Side-chain requirements of a minibinder against an actinomycete SDR oxidoreductase

The site on this SDR family oxidoreductase from Actinomycetes posed a mixed chemical problem. A binder had to hydrogen-bond to an exposed strand edge, cover nonpolar patches on the surrounding helices, and accommodate the charged side chains among them.

Target sequence: MVERGSRVGVHVSSIASQPPQRTEVSYAAAKAALNTYSRELATEVGEHGVRVICFLPGFVVTDGATAHLKRMAEKQGVTTDEATQQIVDHLKVPMGRPGDPEDVAEMITFLASGRAKWLTGAQFRVDGGIIPTV

Starting binder, 63 residues: SSDLTFDEFLDELSKIAFEDLVALVKKKLPNPENVYFFREGDFLKDPEKAIKEFDKNIEKLIQ

Co-folded model of the target and the binder:
């Protein structure tokens, strides 16, 4: 039925849904529930040609996030880069830096595009290597 | 971390990043109106609401 411009659902979950815990447990549990919810939704809508993708971002510094980090850094008497690196170190990001929002957006765009026609009901981690498990 | 203030800060950053990433993706897509972005809802606080949201999401995607 949905021939042109087939619909795609994108659930924005988090690496917080995966062990080990790094955030408030209620947030982590809600994101884990979203992973299962997304998987089940894909099953329900797949026969209608609708894809459902679950996205697990790590720490991504967008323009809005930078403004927030800058205000926090000023209150703490450090630079924005120092405040950002404190979070990177806390999360133990193997690539040693936050995610570039353009790189993350490219991945989401691919998953939502017609180039990803056979991808549904799957989880896609984009985290710079934070999650240590397969 | 056991620091609830630090945890709250990370949660706020996540919400800000979500909205900015969605805006970036919509600029890159040829048909952004066909892509629906969802977050966790109230799965732990209000399971009945989460169940009702599931049915609404099915209808939204199929229509």
């Amino acid at each position: 039925m949905v021939e042109r411009g087939s619909r795609v659902g994108v659930h924005v979950s988090s690496i917080a849904s995966q062990p080990p815990q790094r955030t408030e447990v209620s947030y982590a549990a809600a994101k884990a529930a979203l992973n299962t919810y997304s998987r089940e939704l894909a099953t329900e809508v797949g026969e209608h040609g609708v894809r459902v993708i679950c996205f697990l971002p790590g720490f991504v510094v967008t323009d809005g996030a930078t403004a927030h980090l800058k205000r926090m850094a000023e209150k703490q008497g450090v630079t924005t880069d120092e405040a950002t690196q404190q979070i990177v170190d806390h999360l133990k990001v193997p690539m040693g830096r936050p995610g570039d929002p353009e790189d993350v957006a490219e991945m989401i765009t691919f998953l939502a595009s017609g180039r990803a026609k056979w991808l549904t009901g799957a989880q896609f981690r984009v985290d710079g290597g934070i999650i240590p498990t397969v | 971390s056991s620091d609830l203030t630090f945890d709250e800060f990370l949660d706020e950053l996540s919400k800000i990043a979500f909205e900015d990433l969605v805006a970036l993706v919509k600029k890159k897509l040829p048909n952004p109106e066909n892509v629906y972005f969802f977050r966790e809802g109230d799965f732990l606080k209000d399971p009945e609401k989460a169940i009702k949201e599931f049915d609404k999401n099915i209808e939204k995607l199929i229509q």

All structures and outcomes described here were predicted by a model, and none was measured. The binder presented a first helix, a strand paired with the target's, and a second helix, joined by loops. Each step made one swap in the binder and was compared with the baseline, the best design up to that point.

Step 1. With F9M, the predicted association with the target seemed to hold. In the binder's first helix, Phe9 had lain against target His68, Leu69, Met72 and Ile87, whereas methionine reached only Met72 and Ile87. A flexible nonpolar chain apparently sufficed here, but the baseline kept Phe9.

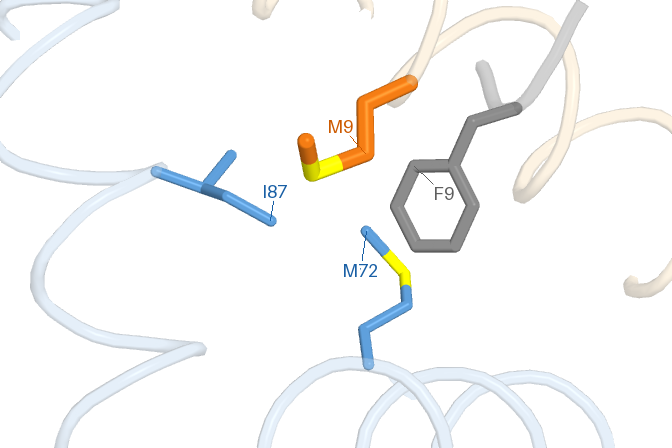
F9M near target Met72 and Ile87, with the old binder overlaid on the new pose, the old side chain gray, the new one orange and target residues blue. Throughout, dashed lines are the polar contacts of just the one model drawn; the text goes by what most predictions agree on, which may be fewer bonds.

Step 2. For predicted binding, Y36A was inconsequential. This binder strand position lost its side-chain contact with target Arg7 but retained its backbone hydrogen bonds to target Val8 and Val10. Strand pairing therefore seemed to matter more than the ring. The swap was not adopted.

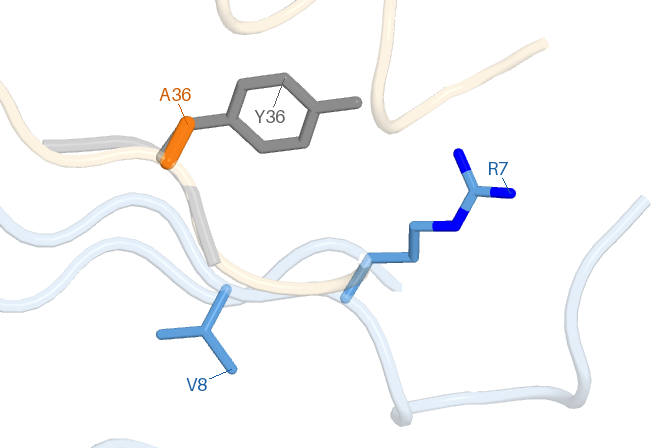
Y36A with target Arg7 and Val8.

Step 3. As for L44F, the binder ended up binding about as well as before in the model. Binder loop residue Leu44 had rested on target Ser26 and Ala29, while phenylalanine merely grazed Ser26. The lost contact seemed to contribute little, and the baseline stood.

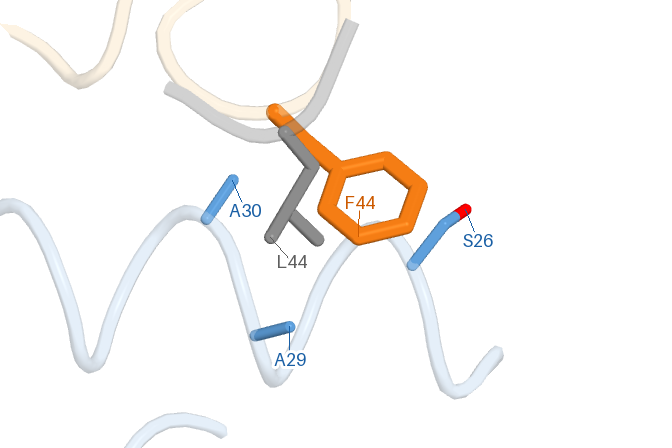
L44F beside target Ser26, Ala29 and Ala30.

Step 4. Predicted binding, given F54K, stayed level. In the binder's second helix, Phe54 had contacted target Tyr37, Glu40, Leu41 and Glu44, with a backbone hydrogen bond to Tyr37. Lysine kept side-chain contact with Tyr37 and formed a salt bridge with Glu44, which may have offset the lost aromatic surface. It was not retained.

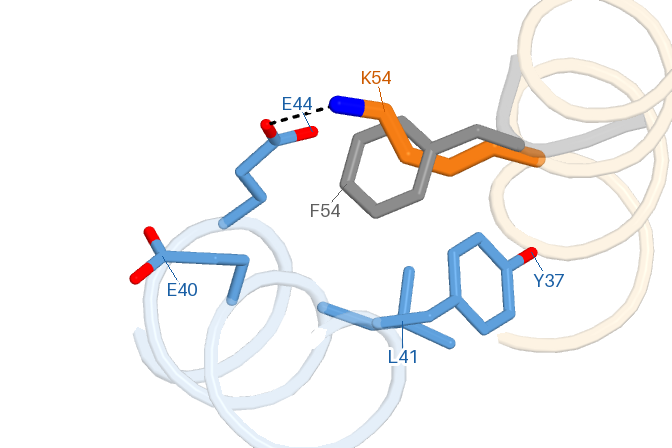
F54K with target Tyr37, Glu40, Leu41 and Glu44.

Step 5. With F54R, the modelled association again seemed to hold. Like lysine, arginine lay against target Tyr37 and paired with target Glu44, giving up the ring's other contacts. Neither positive side chain offered a net advantage, so binder Phe54 remained.

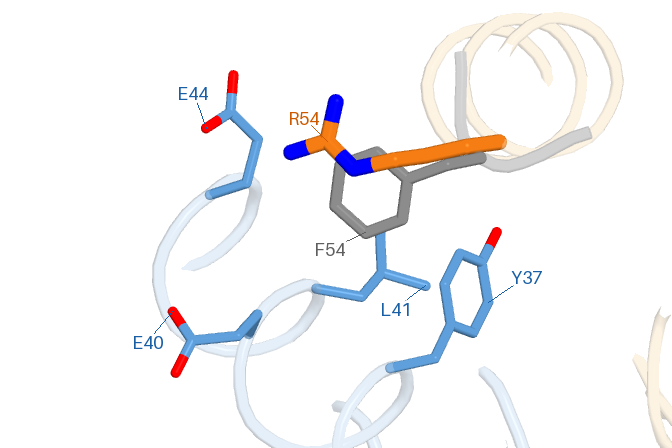
F54R with target Tyr37, Glu40, Leu41 and Glu44.

Step 6. For predicted binding, F37L was harmful. Both side chains touched target Val10 from the binder's strand, so the direct contacts did not explain the decline. The smaller leucine may have filled the space less well, and the neighbouring binder Tyr36 lost contact with target Arg7. Phe37 was kept.

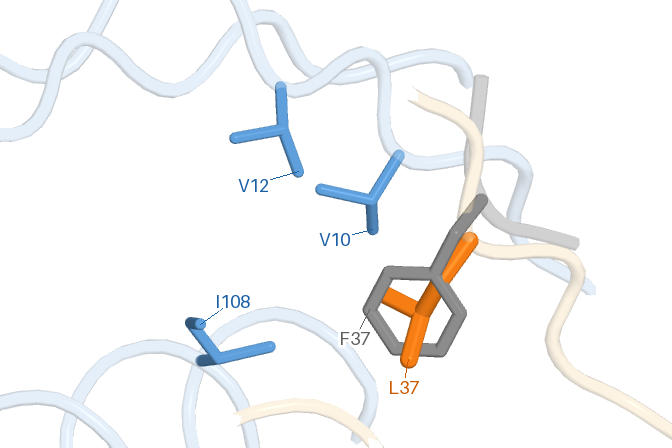
F37L among target Val10, Val12 and Ile108.

Step 7. As for F43I, the binder was predicted to bind about as well as before. Binder loop residue Phe43 had covered target Ala33, Leu34 and Tyr37, of which isoleucine reached only Ala33. The full reach of the ring appeared dispensable, although the baseline was left unchanged.

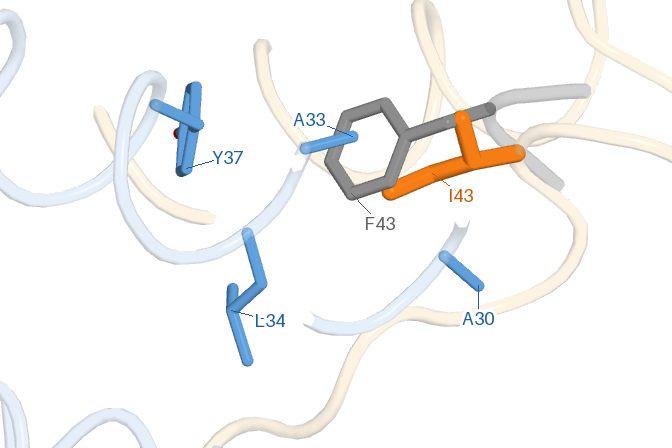
F43I with target Ala30, Ala33, Leu34 and Tyr37.

Step 8. Computed binding, given L29P, dropped. Leu29, just after the binder's first helix, had rested on target Thr109, which proline scarcely reached. Binder Phe38 also lost its backbone hydrogen bonding to target Val12, suggesting that proline's constrained backbone disturbed the strand that followed. The swap was discarded.

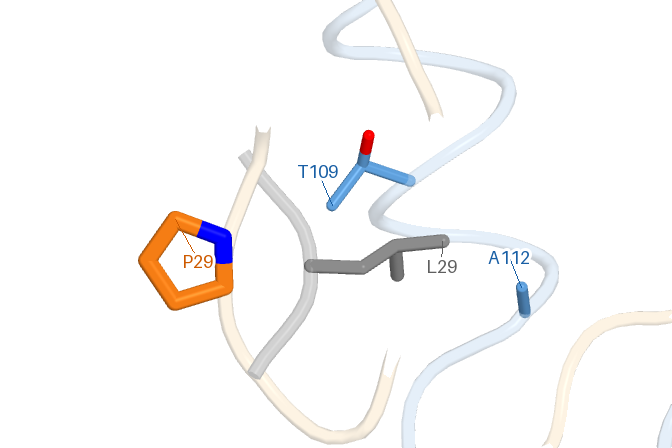
L29P near target Thr109 and Ala112.

Step 9. With F54W, the predicted association seemed to improve. Tryptophan preserved the side-chain contact and backbone hydrogen bond with target Tyr37, but lay against target Ala33 and Leu34 instead of Glu40, Leu41 and Glu44. Since lysine and arginine had brought no gain, the benefit plausibly came from placing a broad ring on this nonpolar patch. F54W entered the baseline.

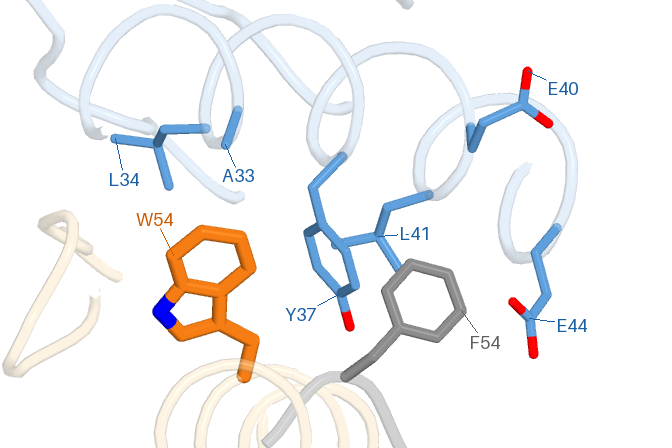
F54W with target Ala33, Leu34, Tyr37, Glu40, Leu41 and Glu44.

Step 10. For modelled binding, L61F was harmful. Near the end of the binder's second helix, Leu61 had contacted target Val50. Phenylalanine lay against target Arg7 instead, while keeping the backbone hydrogen bond to that residue. The rigid ring probably fitted less well beside Val50, and Leu61 stayed.

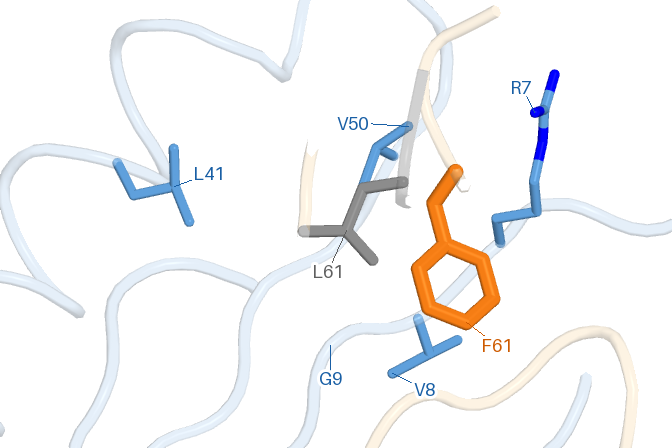
L61F among target Arg7, Val8, Gly9, Leu41 and Val50.

Step 11. As for L10M, the binder ended up with about the same predicted binding. In the binder's first helix, methionine maintained leucine's contact with target Ile87 and also reached target Phe59. Either nonpolar chain seemed adequate, and the added contact did not earn the swap a place in the baseline.

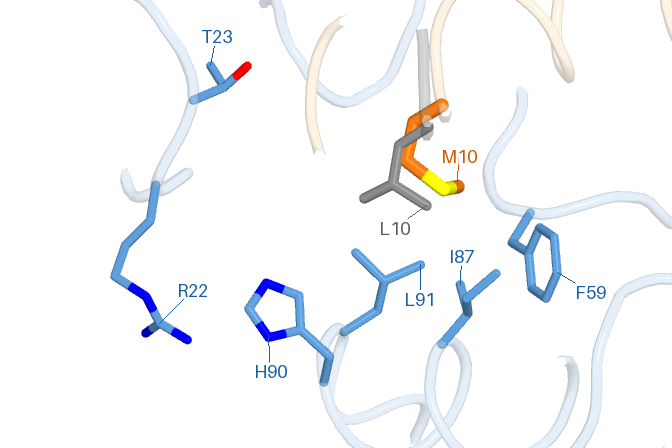
L10M with target Arg22, Thr23, Phe59, Ile87, His90 and Leu91.

Step 12. Predicted binding, given V35R, dropped sharply. Val35 in the binder's strand had sat against target Ala112, whereas arginine lost that contact and only brushed target Val8. A long, charged side chain was probably ill suited to a nonpolar spot occupied by a compact, strand-favoring residue. The swap was rejected.

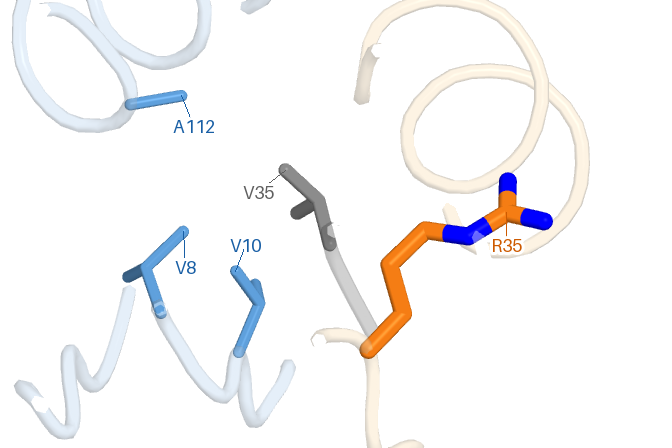
V35R near target Val8, Val10 and Ala112.

Step 13. With K28H, the computed association seemed to deteriorate. Lys28, at the end of the binder's first helix, had formed salt bridges with target Glu102 and Glu106 and lain along Ala105, Glu106 and Thr109. Histidine, shorter and mostly uncharged, lost the bridges and made only marginal contact with Ala105 and Thr109. These losses likely explained the decline, and Lys28 remained.

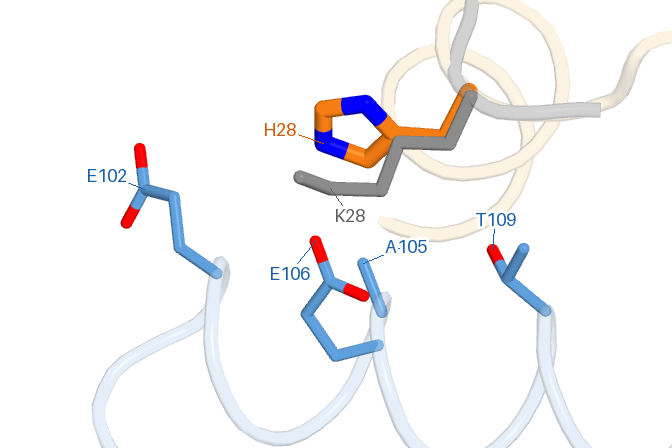
K28H with target Glu102, Ala105, Glu106 and Thr109.

Step 14. For predicted binding, I58A was beneficial. In the binder's second helix, alanine touched target Leu41 just as isoleucine had, and binder Leu61 gained contact with target Gly9. The small, helix-favoring residue may have let this helix settle more comfortably against the target. I58A joined F54W in the baseline.

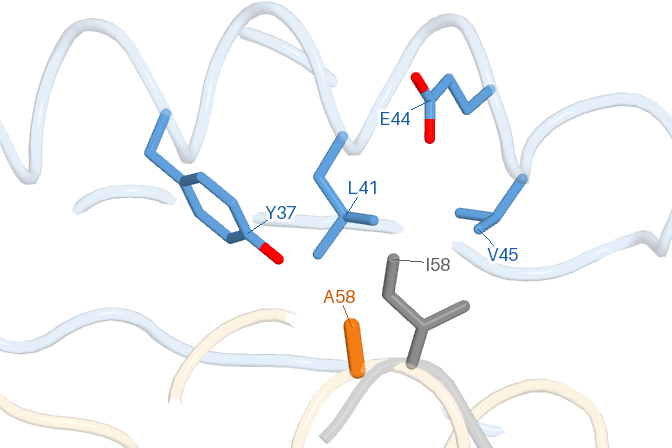
I58A with target Tyr37, Leu41, Glu44 and Val45.

Step 15. As for D7E, the binder ended up binding better in the model. Asp7, in the binder's first helix, had touched target Thr23 and Glu24 with its negative charge close to that of Glu24. The longer glutamate kept both contacts without that close approach, presumably easing repulsion. Binder Asp11 also gained a hydrogen bond to the Glu24 backbone, while binder Lys15 and Phe18 reached target Tyr27 and Ser14, respectively. D7E was carried forward.

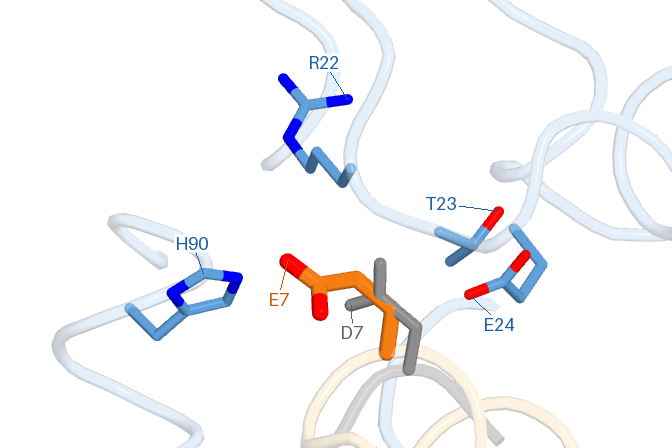
D7E with target Arg22, Thr23, Glu24 and His90.

Step 16. Modelled binding, given K28R, dropped. Arginine preserved the salt bridges to target Glu102 and Glu106, but rested on target Thr109 rather than along Ala105 and Glu106. The binder's newly gained Asp11, Lys15 and Phe18 contacts also disappeared. Together with the histidine result, this suggested that lysine's slender shape mattered as well as its charge. Lys28 was retained.

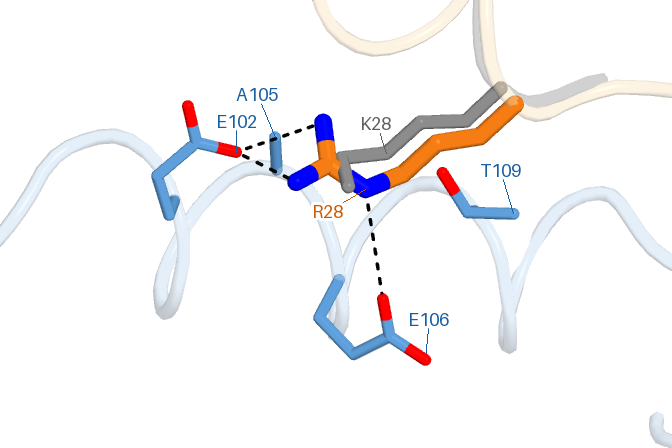
K28R with target Glu102, Ala105, Glu106 and Thr109.

Step 17. With R39V, the predicted association seemed to deteriorate severely. Arg39, in the loop after the binder's strand, had made only glancing contact with target Val12 and Leu34, and valine actually sat more closely against Val12. However, binder Glu40 lost its salt bridge to target Lys31, and binder Phe37 lost contact with Val12. Arginine may have supported the loop's shape, though the contacts did not fully explain so large a decline. The baseline stood.

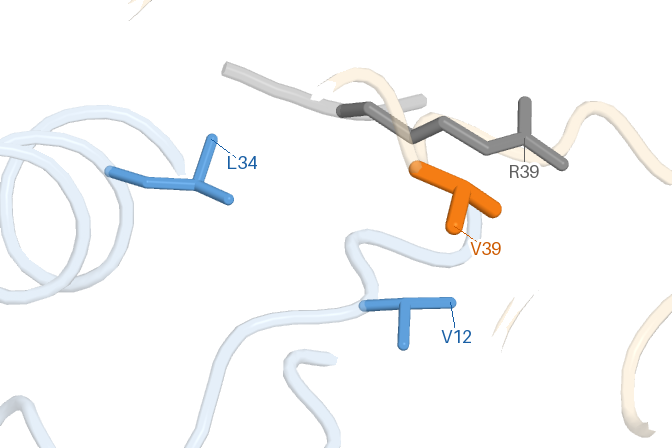
R39V beside target Val12 and Leu34.

Step 18. For computed binding, I62L was harmful. At the end of the binder's second helix, both isomers touched target Val45 and His48, leaving no local explanation. More distant contacts made by binder Asp11, Lys15 and Phe18 were lost, possibly through a small shift in pose. Ile62 was kept.

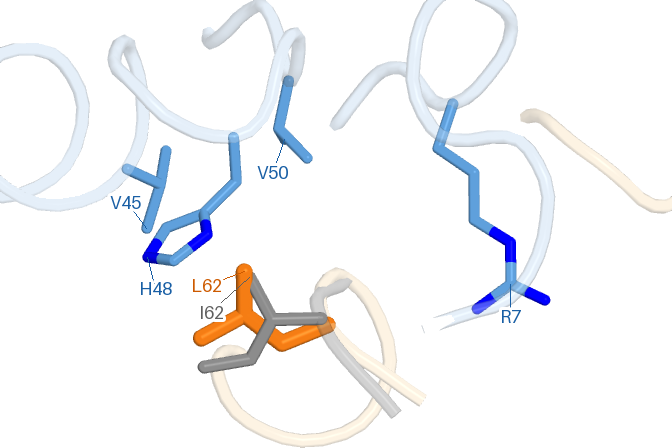
I62L with target Arg7, Val45, His48 and Val50.

Step 19. As for E8D, the binder ended up with worse predicted binding. Glu8, in the binder's first helix, had lain against target Glu24 despite their like charges, and the shorter aspartate hardly reached it. Binder Phe18 also lost target Ser14 and Pro57, and binder Phe37 lost target Val12. These losses apparently outweighed any relief of repulsion, so Glu8 remained.

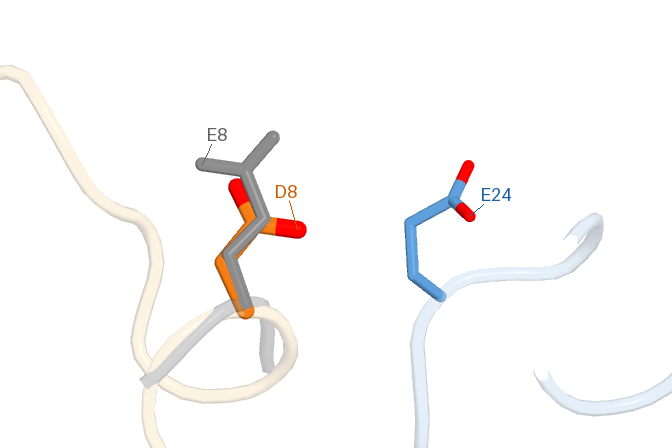
E8D beside target Glu24.

The best design overall carried D7E/F54W/I58A. It was predicted to bind far better than the starting binder, and its interface was modelled with confidence.

Final sequence: SSDLTFEEFLDELSKIAFEDLVALVKKKLPNPENVYFFREGDFLKDPEKAIKEWDKNAEKLIQ

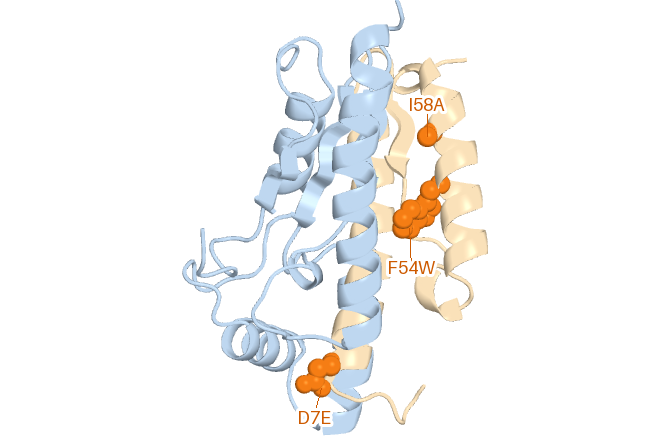
The final complex, with the target pale blue, the binder pale orange and the side chains changed by D7E/F54W/I58A shown as orange spheres.

The predictions favored a binder whose Asn34, Tyr36 and Phe38 paired through their backbones with target Val8, Val10 and Val12. Along that strand, binder position 35 suited a compact nonpolar residue against target Ala112, and position 37 preferred phenylalanine to leucine. In the adjoining binder loops, Leu29 and Arg39 were worth preserving despite their modest direct contact.

On the binder's second helix, the model preferred tryptophan at 54 over target Ala33, Leu34 and Tyr37, alanine at 58 against target Leu41, leucine at 61 beside target Val50, and isoleucine at 62 against target Val45 and His48. On the first helix, it favored lysine at 28 for target Glu102 and Glu106, and glutamate over aspartate at both 7 and 8 near target Glu24. Binder Phe6, Leu13, Phe18, Leu21, Leu24 and Val25 supplied further nonpolar contact but were not varied. Positions 9, 10, 43 and 44 accepted the other nonpolar residues tried, and position 36 accepted alanine.

The predictions argued most strongly against arginine at binder position 35 and valine at 39. They also disfavored proline at 29, a phenyl ring at 61, and even conservative replacements of Lys28 or Ile62.